The starting design is a 63-residue minibinder that lays two helices against a mostly helical surface of a DUF3826 domain-containing protein from Bacteroides acidifaciens.

Target sequence: MKGLRRVLTEEQIEQILDKYTVGKVAFTLKGYQAIVPNMTEEETAFVLEQLKLAREQAIDYKNMKQISAVFEIYKTKCEQYFNEHGRNWRQMFKDYVNKRNAEKKAQGKKK

Starting binder: MSEEVLITEFLIWFLIDRVKKYGDDLTEDEKEEIKELIKDLIEEAKEEGGEGVEEAEEALKKL

Co-folded model of the target and the binder:
């Protein structure tokens, strides 16, 4: 039934959460780099700092819901940063979505 | 598994979360464009052997 399939030590749980939060930093940053055209070193450093802060705060939580909530705070700060520093985040996001959808249509994967 | 699968999975949930965050600030056309991309990414994750995509499909239905 829904019995425990394995028992993890507290240390093993922390190691799993550490790997998960490291992945959120790395892949979220790659997401920003794909969305923001010609993302500068200064912009990259700001986003990376926010994601590292999110990871540091998320380590204190032991469930994925709380971890995701912490990261949302810093994602919101990143969006505000771009709007305050010469970008239009909503437009960049929209342009990225449209670009990806156009690329898929050009590849013929959509009938 | 592969780095590509992990990137795809993060992008799926990033997009879902942005639709929820922006809510009524999105037009219906904008929302449909984002949902179209989410759907395509879910199919890519399935082809790459992603196993957690059912939760993403359920979340997509609710958008």
């Amino acid at each position: 039934m829904k019995g425990l399939r394995r028992v993890l030590t507290e240390e093993q749980i922390e190691q799993i959460l550490d790997k998960y939060t490291v992945g959120k930093v790395a892949f979220t940053l790659k997401g920003y780099q794909a969305i923001v055209p010609n993302m500068t070193e200064e912009e990259t450093a700001f986003v990376l700092e926010q994601l590292k802060l999110a990871r540091e705060q998320a380590i204190d939580y032991k469930n994925m819901k709380q971890i995701s909530a912490v990261f949302e705070i810093y994602k919101t700060k990143c969006e505000q940063y771009f709007n305050e520093h010469g970008r239009n985040w909503r437009q960049m996001f929209k342009d990225y979505v449209n670009k990806r959808n156009a690329e898929k249509k050009a590849q013929g994967k959509k009938k | 598994m592969s780095e590509e699968v992990l990137i795809t999975e993060f992008l799926i949930w990033f997009l879902i979360d942005r639709v929820k965050k922006y809510g009524d600030d999105l037009t219906e056309d904008e929302k449909e464009e984002i949902k179209e991309l989410i759907k395509d990414l879910i199919e890519e994750a399935k082809e790459e052997g992603g196993e957690g995509v059912e939760e993403a499909e359920e979340a997509l239905k609710k958008l």

On the binder's first helix, E3, L6, I7 and F10 gather around target F27. Further along, F14, L15, R18 and Y22 all touch target F93, with R18 and Y22 also reaching the target's acidic patch at E72 and E79. The second helix rests I34 and L37 against target V97 and pairs several acidic side chains with target lysines. All structures and outcomes here come from a model's predictions of the interface, not from measurements.

## Mutant 1: position 7

Changing I to E at position 7 improves the modelled interface. Both side chains lie against target F27, and binder F14 gains a contact with target Y32. Glutamate may suit this spot because its methylenes can cover the ring while its charge sits near target K30, though no salt bridge from E7 appears in this model. The mutant becomes the parent sequence.

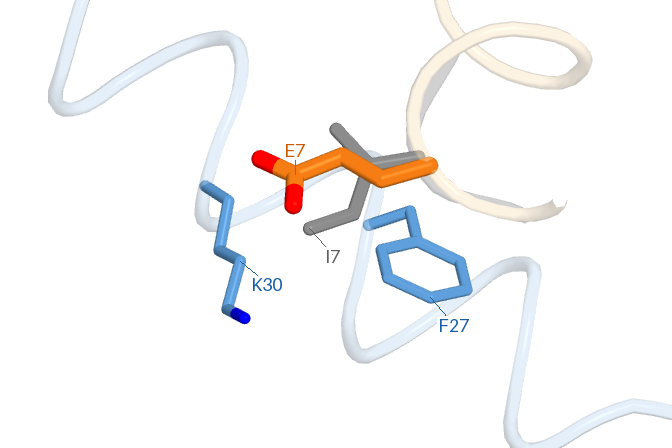
I to E at position 7 beside target F27 and K30, with the old side chain gray, the new one orange and target residues blue. Only one of the repeated predictions is pictured each time, with dashes for its possible hydrogen bonds; the description keeps to bonds found in a majority of the models.

## Mutant 2: position 34

With I to T at position 34, predicted affinity is much lower. Threonine still touches target F93 and V97 from the second helix, but binder Y22 loses its contact with that F93. A likely cost is placing a hydroxyl against a nonpolar surface. I34 stays.

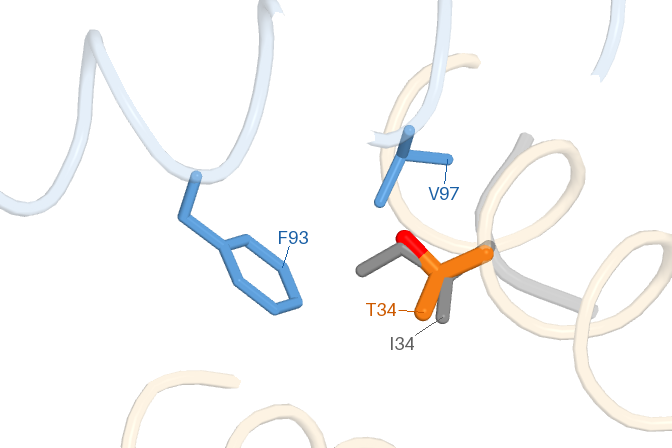
I to T at position 34, with target F93 and V97.

## Mutant 3: positions 11, 34 and 44

Combining L to M at position 11, I to A at position 34 and E to L at position 44 leaves the ranking about level. M11 settles against target Y96, which leucine only grazed. A34 keeps target V97 but no longer reaches F93, and L44 gives up the salt bridge to target K104.

New salt bridges, from binder E7 to target K30 and binder D40 to target K104, may offset those losses, but the individual effects cannot be separated. The parent sequence is unchanged.

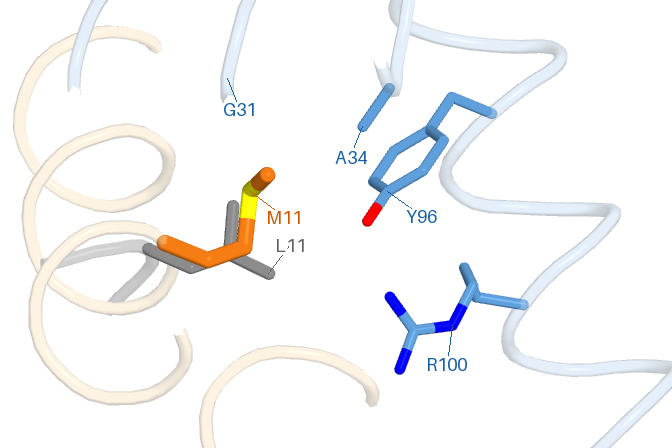
L to M at position 11, with target Y96 and R100.

## Mutant 4: position 21

The mutant with K to Y at position 21 ranks far lower and is dropped. Lysine hydrogen-bonds to target T76, whereas the tyrosine version cannot be placed reliably. A flexible, positive side chain plausibly fits beside the target's acidic patch better than a bulky ring does.

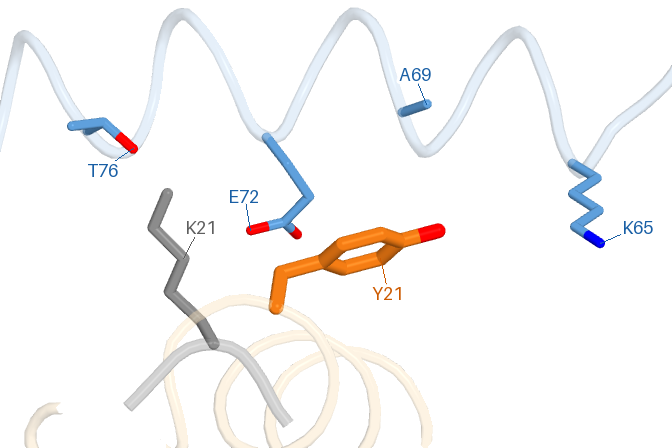
K to Y at position 21, with target K65, A69, E72 and T76.

## Mutant 5: position 22

Y to N at position 22 is expected to give a much weaker binder. Tyrosine does two jobs, hydrogen-bonding to target E79 and W89 while leaning on target R90 and F93. With asparagine the binding geometry is uncertain; it is probably too short to do both jobs. Y22 is retained.

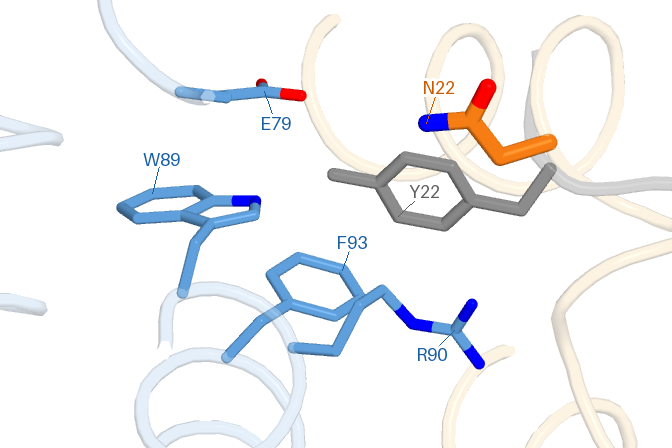
Y to N at position 22, laid onto the parent's pose, with target E79, W89, R90 and F93.

## Mutant 6: positions 18, 34 and 37

R to I at position 18, I to L at position 34 and L to F at position 37 together make the modelled interface deteriorate sharply. In the parent, R18 pairs with target E72 and E79, while I34 and L37 cover the target's F93, V97 and R100. The mutant has no dependable placement, so no single mutation can be blamed, and none is kept.

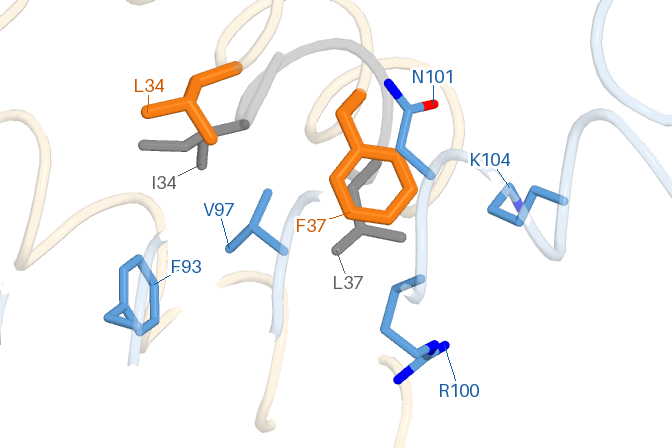
L to F at position 37 and I to L at position 34, with target F93, V97, R100, N101 and K104.

## Mutant 7: positions 3, 11 and 44

E to Q at position 3, L to Q at position 11 and E to D at position 44 give a higher predicted affinity. Q3 stays against target F27, and D44 preserves the salt bridge to target K104. Q11 hydrogen-bonds to target R100, which leucine hardly reached. Elsewhere, binder E7 gains a salt bridge to target K30, while binder F14 loses target Y32.

The added polar contacts are a reasonable explanation, though the credit belongs to the set. All three mutations enter the parent sequence.

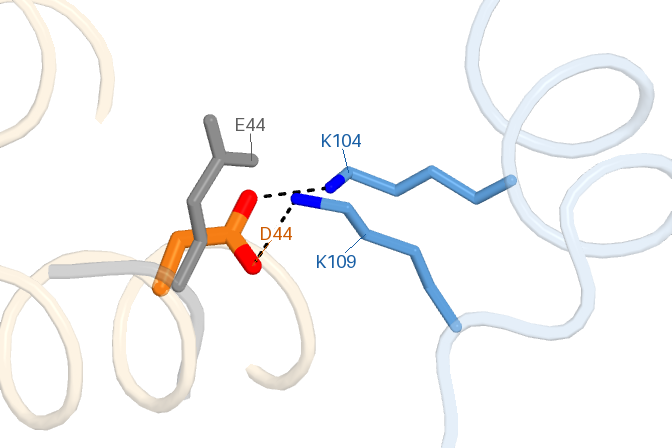
E to D at position 44, with target K104 and K109.

## Mutant 8: position 34

In this new background, I to T at position 34 is far inferior by the score. As before, either residue touches target F93 and V97, so the contacts alone do not explain the drop. Seeing it in two backgrounds supports the idea that this patch disfavors a polar group. Isoleucine remains.

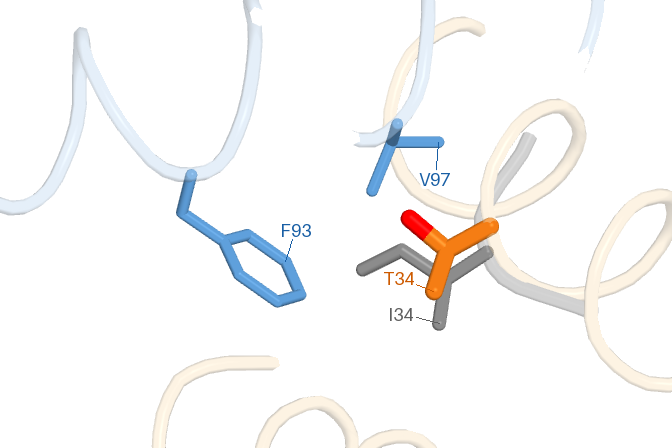
I to T at position 34, beside target F93 and V97.

## Mutant 9: position 18

R to K at position 18 ranks lower. Lysine keeps the salt bridges to target E72 and E79 and the contact with target F93, and binder K21 now pairs with both acids too. However, binder F14 loses its packing against target K75, as does binder Y22 against target E79. Local fit seems to matter more here than added charge pairs, and the mutation is not kept.

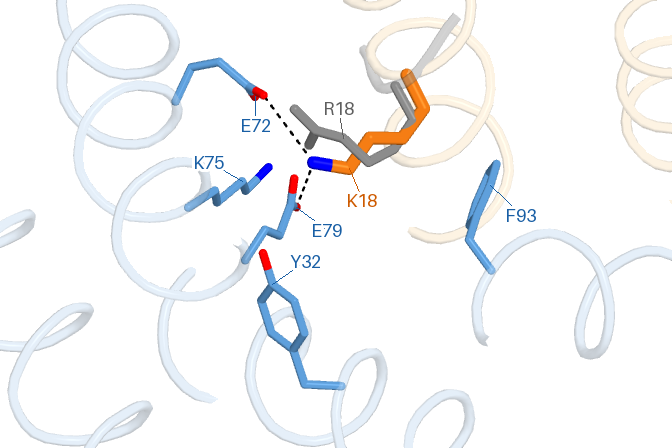
R to K at position 18, with target Y32, E72, K75, E79 and F93.

## Mutant 10: positions 3, 7 and 18

With Q to E at position 3, E to I at position 7 and R to M at position 18, predicted affinity is far lower. The first two restore starting residues beside target F27. The set removes the charges that paired with target K30, E72 and E79, but the modelled complex is too uncertain to show what matters most. The parent sequence stands.

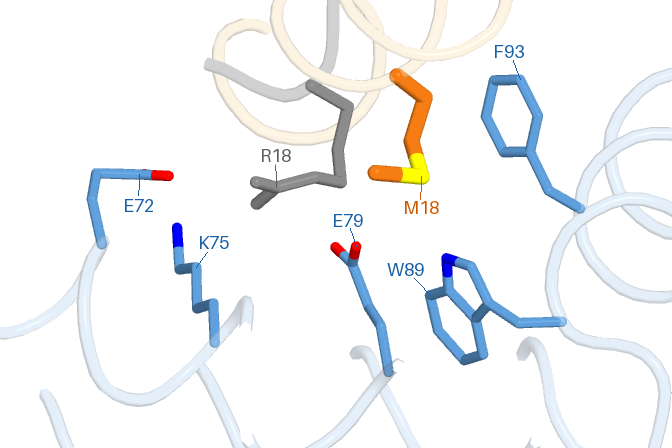
R to M at position 18, with target E72, K75, E79, W89 and F93.

## Mutant 11: position 7

On its own, E to I at position 7 is expected to make a weaker binder. Isoleucine still covers target F27 but loses both the packing and the salt bridge with target K30. This mirrors the first mutant, and E7 stays. The drop is smaller than the preceding triple's, suggesting that position 3 or 18 also contributed there.

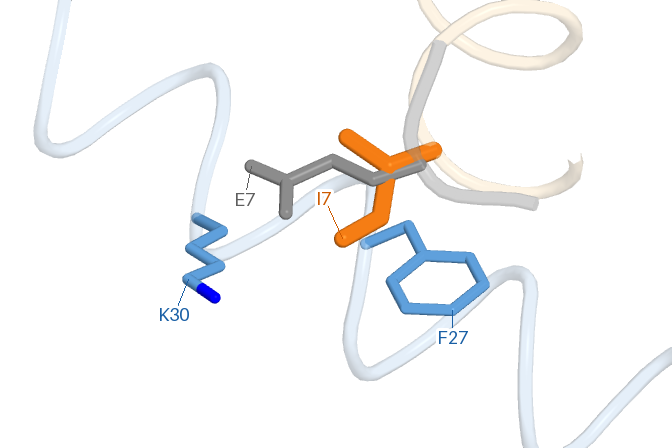
E to I at position 7, with target F27 and K30.

## Mutant 12: position 15

After L to E at position 15, the modelled interface deteriorates severely. Leucine rests on target F93, and with glutamate no trustworthy arrangement emerges. Burying a carboxylate against an aromatic ring would strip away its water without supplying a charge partner, which may explain the result. L15 is kept.

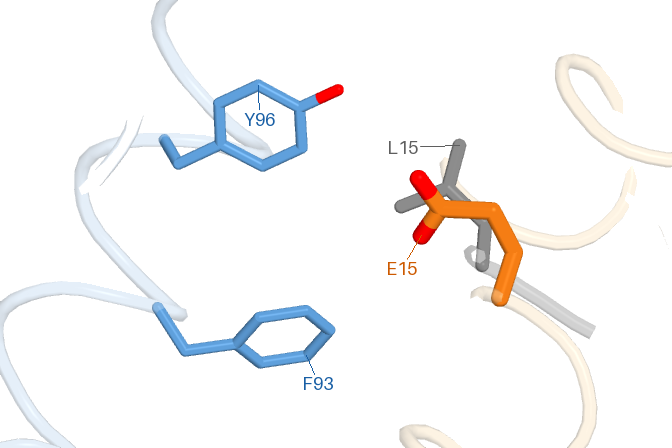
L to E at position 15, with target F93 and Y96.

## Mutant 13: position 33

E to S at position 33 leaves predicted affinity essentially unchanged. The hydrogen bond to target N101 involves the backbone and survives the swap. Extra salt bridges, from binder K21 to target E72 and binder E36 to target K110, bring no clear benefit, and the parent keeps E33.

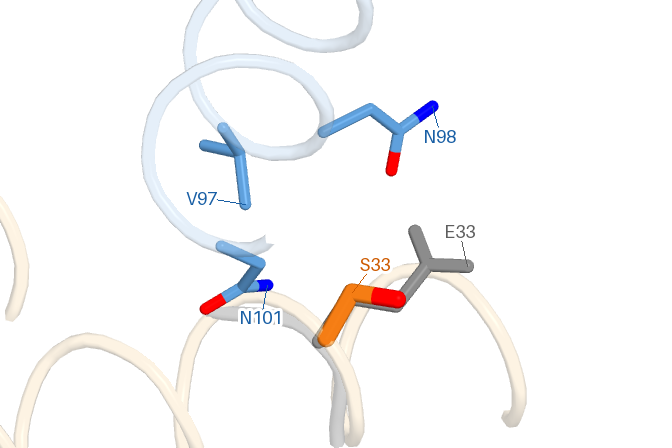
E to S at position 33, with target V97, N98 and N101.

## Mutant 14: position 33

E to A at position 33 is comparable to the parent by the score and is not adopted. The backbone hydrogen bond to target N101 persists again. Since glutamate, serine and alanine perform alike, this side chain probably contributes little.

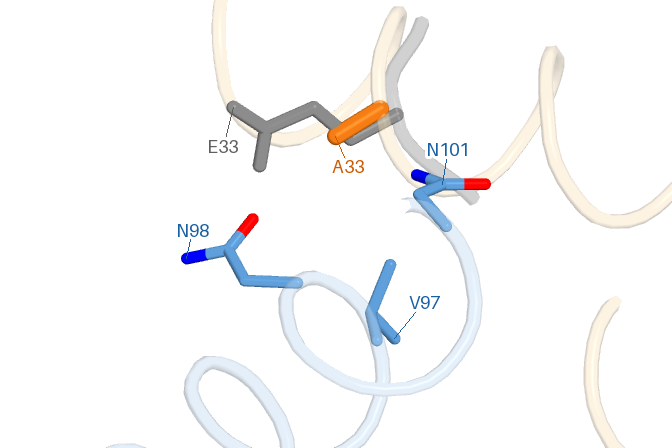
E to A at position 33, with target V97, N98 and N101.

## Mutant 15: positions 6, 7 and 44

A mutant carrying L to F at position 6, E to Y at position 7 and D to Q at position 44 ranks much lower. F6 still touches target F27, but Y7 leaves that ring and lies against target K30 without a salt bridge. Q44 makes a hydrogen bond to target K104 in place of a charge pair. Losing both lysine pairings is a plausible cause, though the added aromatic bulk could also matter. None of these carries forward.

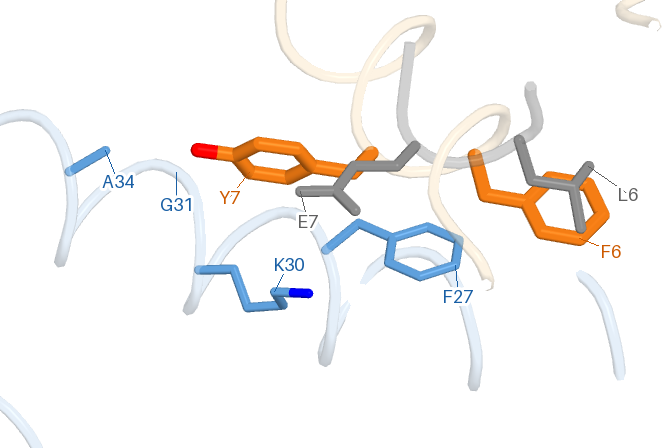
E to Y at position 7 and L to F at position 6, with target F27, K30, G31 and A34.

## Mutant 16: position 18

R to H at position 18 is expected to yield a stronger binder. Histidine gives up the salt bridges to target E72 and E79, keeps target F93 and adds target W89. Binder F14 gains contacts with target Y32, W89 and F93, although binder Y22 loses its hydrogen bond to target W89 and its packing against R90 and F93.

A compact, mostly neutral ring may fit this aromatic cluster better, while removing the positive charge that arginine held close to target K75. Binder K21 still pairs with both target acids. H18 is kept.

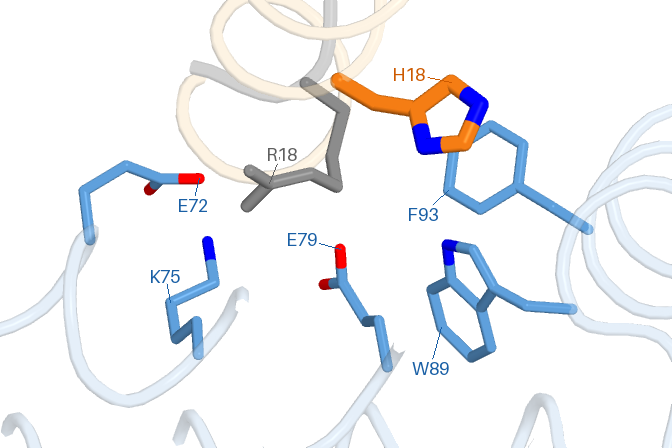
R to H at position 18, with target E72, K75, E79, W89 and F93.

## The final design and what the target favors

The best design overall is that last mutant: MSQEVLETEFQIWFLIDHVKKYGDDLTEDEKEEIKELIKDLIEDAKEEGGEGVEEAEEALKKL

It carries E to Q at position 3, I to E at position 7, L to Q at position 11, R to H at position 18 and E to D at position 44. It ranks far higher than the start, and its interface is predicted with confidence.

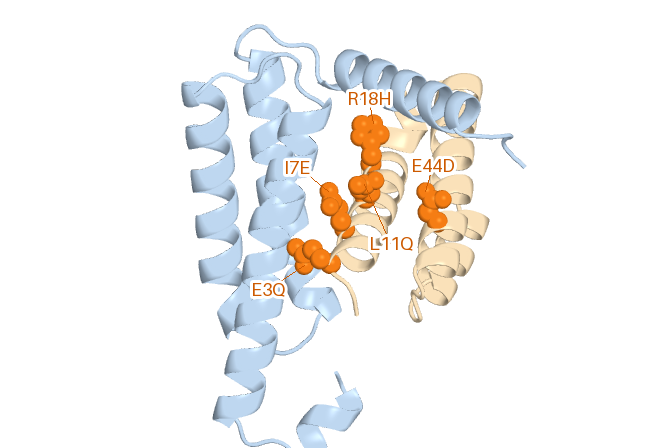
The whole final complex, with the target pale blue, the binder pale orange and side chains that differ from the start as orange spheres.

The predictions favor a largely nonpolar center, with binder F14, L15, H18, I34 and L37 covering target W89, F93 and V97. F14 is never varied, so its importance rests on contacts alone. At position 18, histidine ranks above arginine and arginine above lysine; isoleucine and methionine appear only in combinations that rank far lower.

Around that center, the favored side chains match the target's polar groups: K21 at the acidic patch, Y22 reaching target E79, and E7 pairing with target K30 while joining binder L6 and F10 on target F27. Q11 facing target R100 and D44 facing target K104 fit the pattern, though neither is tested alone. Position 33 tolerates small residues.

The predictions argue against glutamate at 15, threonine at 34, tyrosine at 21 and asparagine at 22, and against giving up the acid at position 7.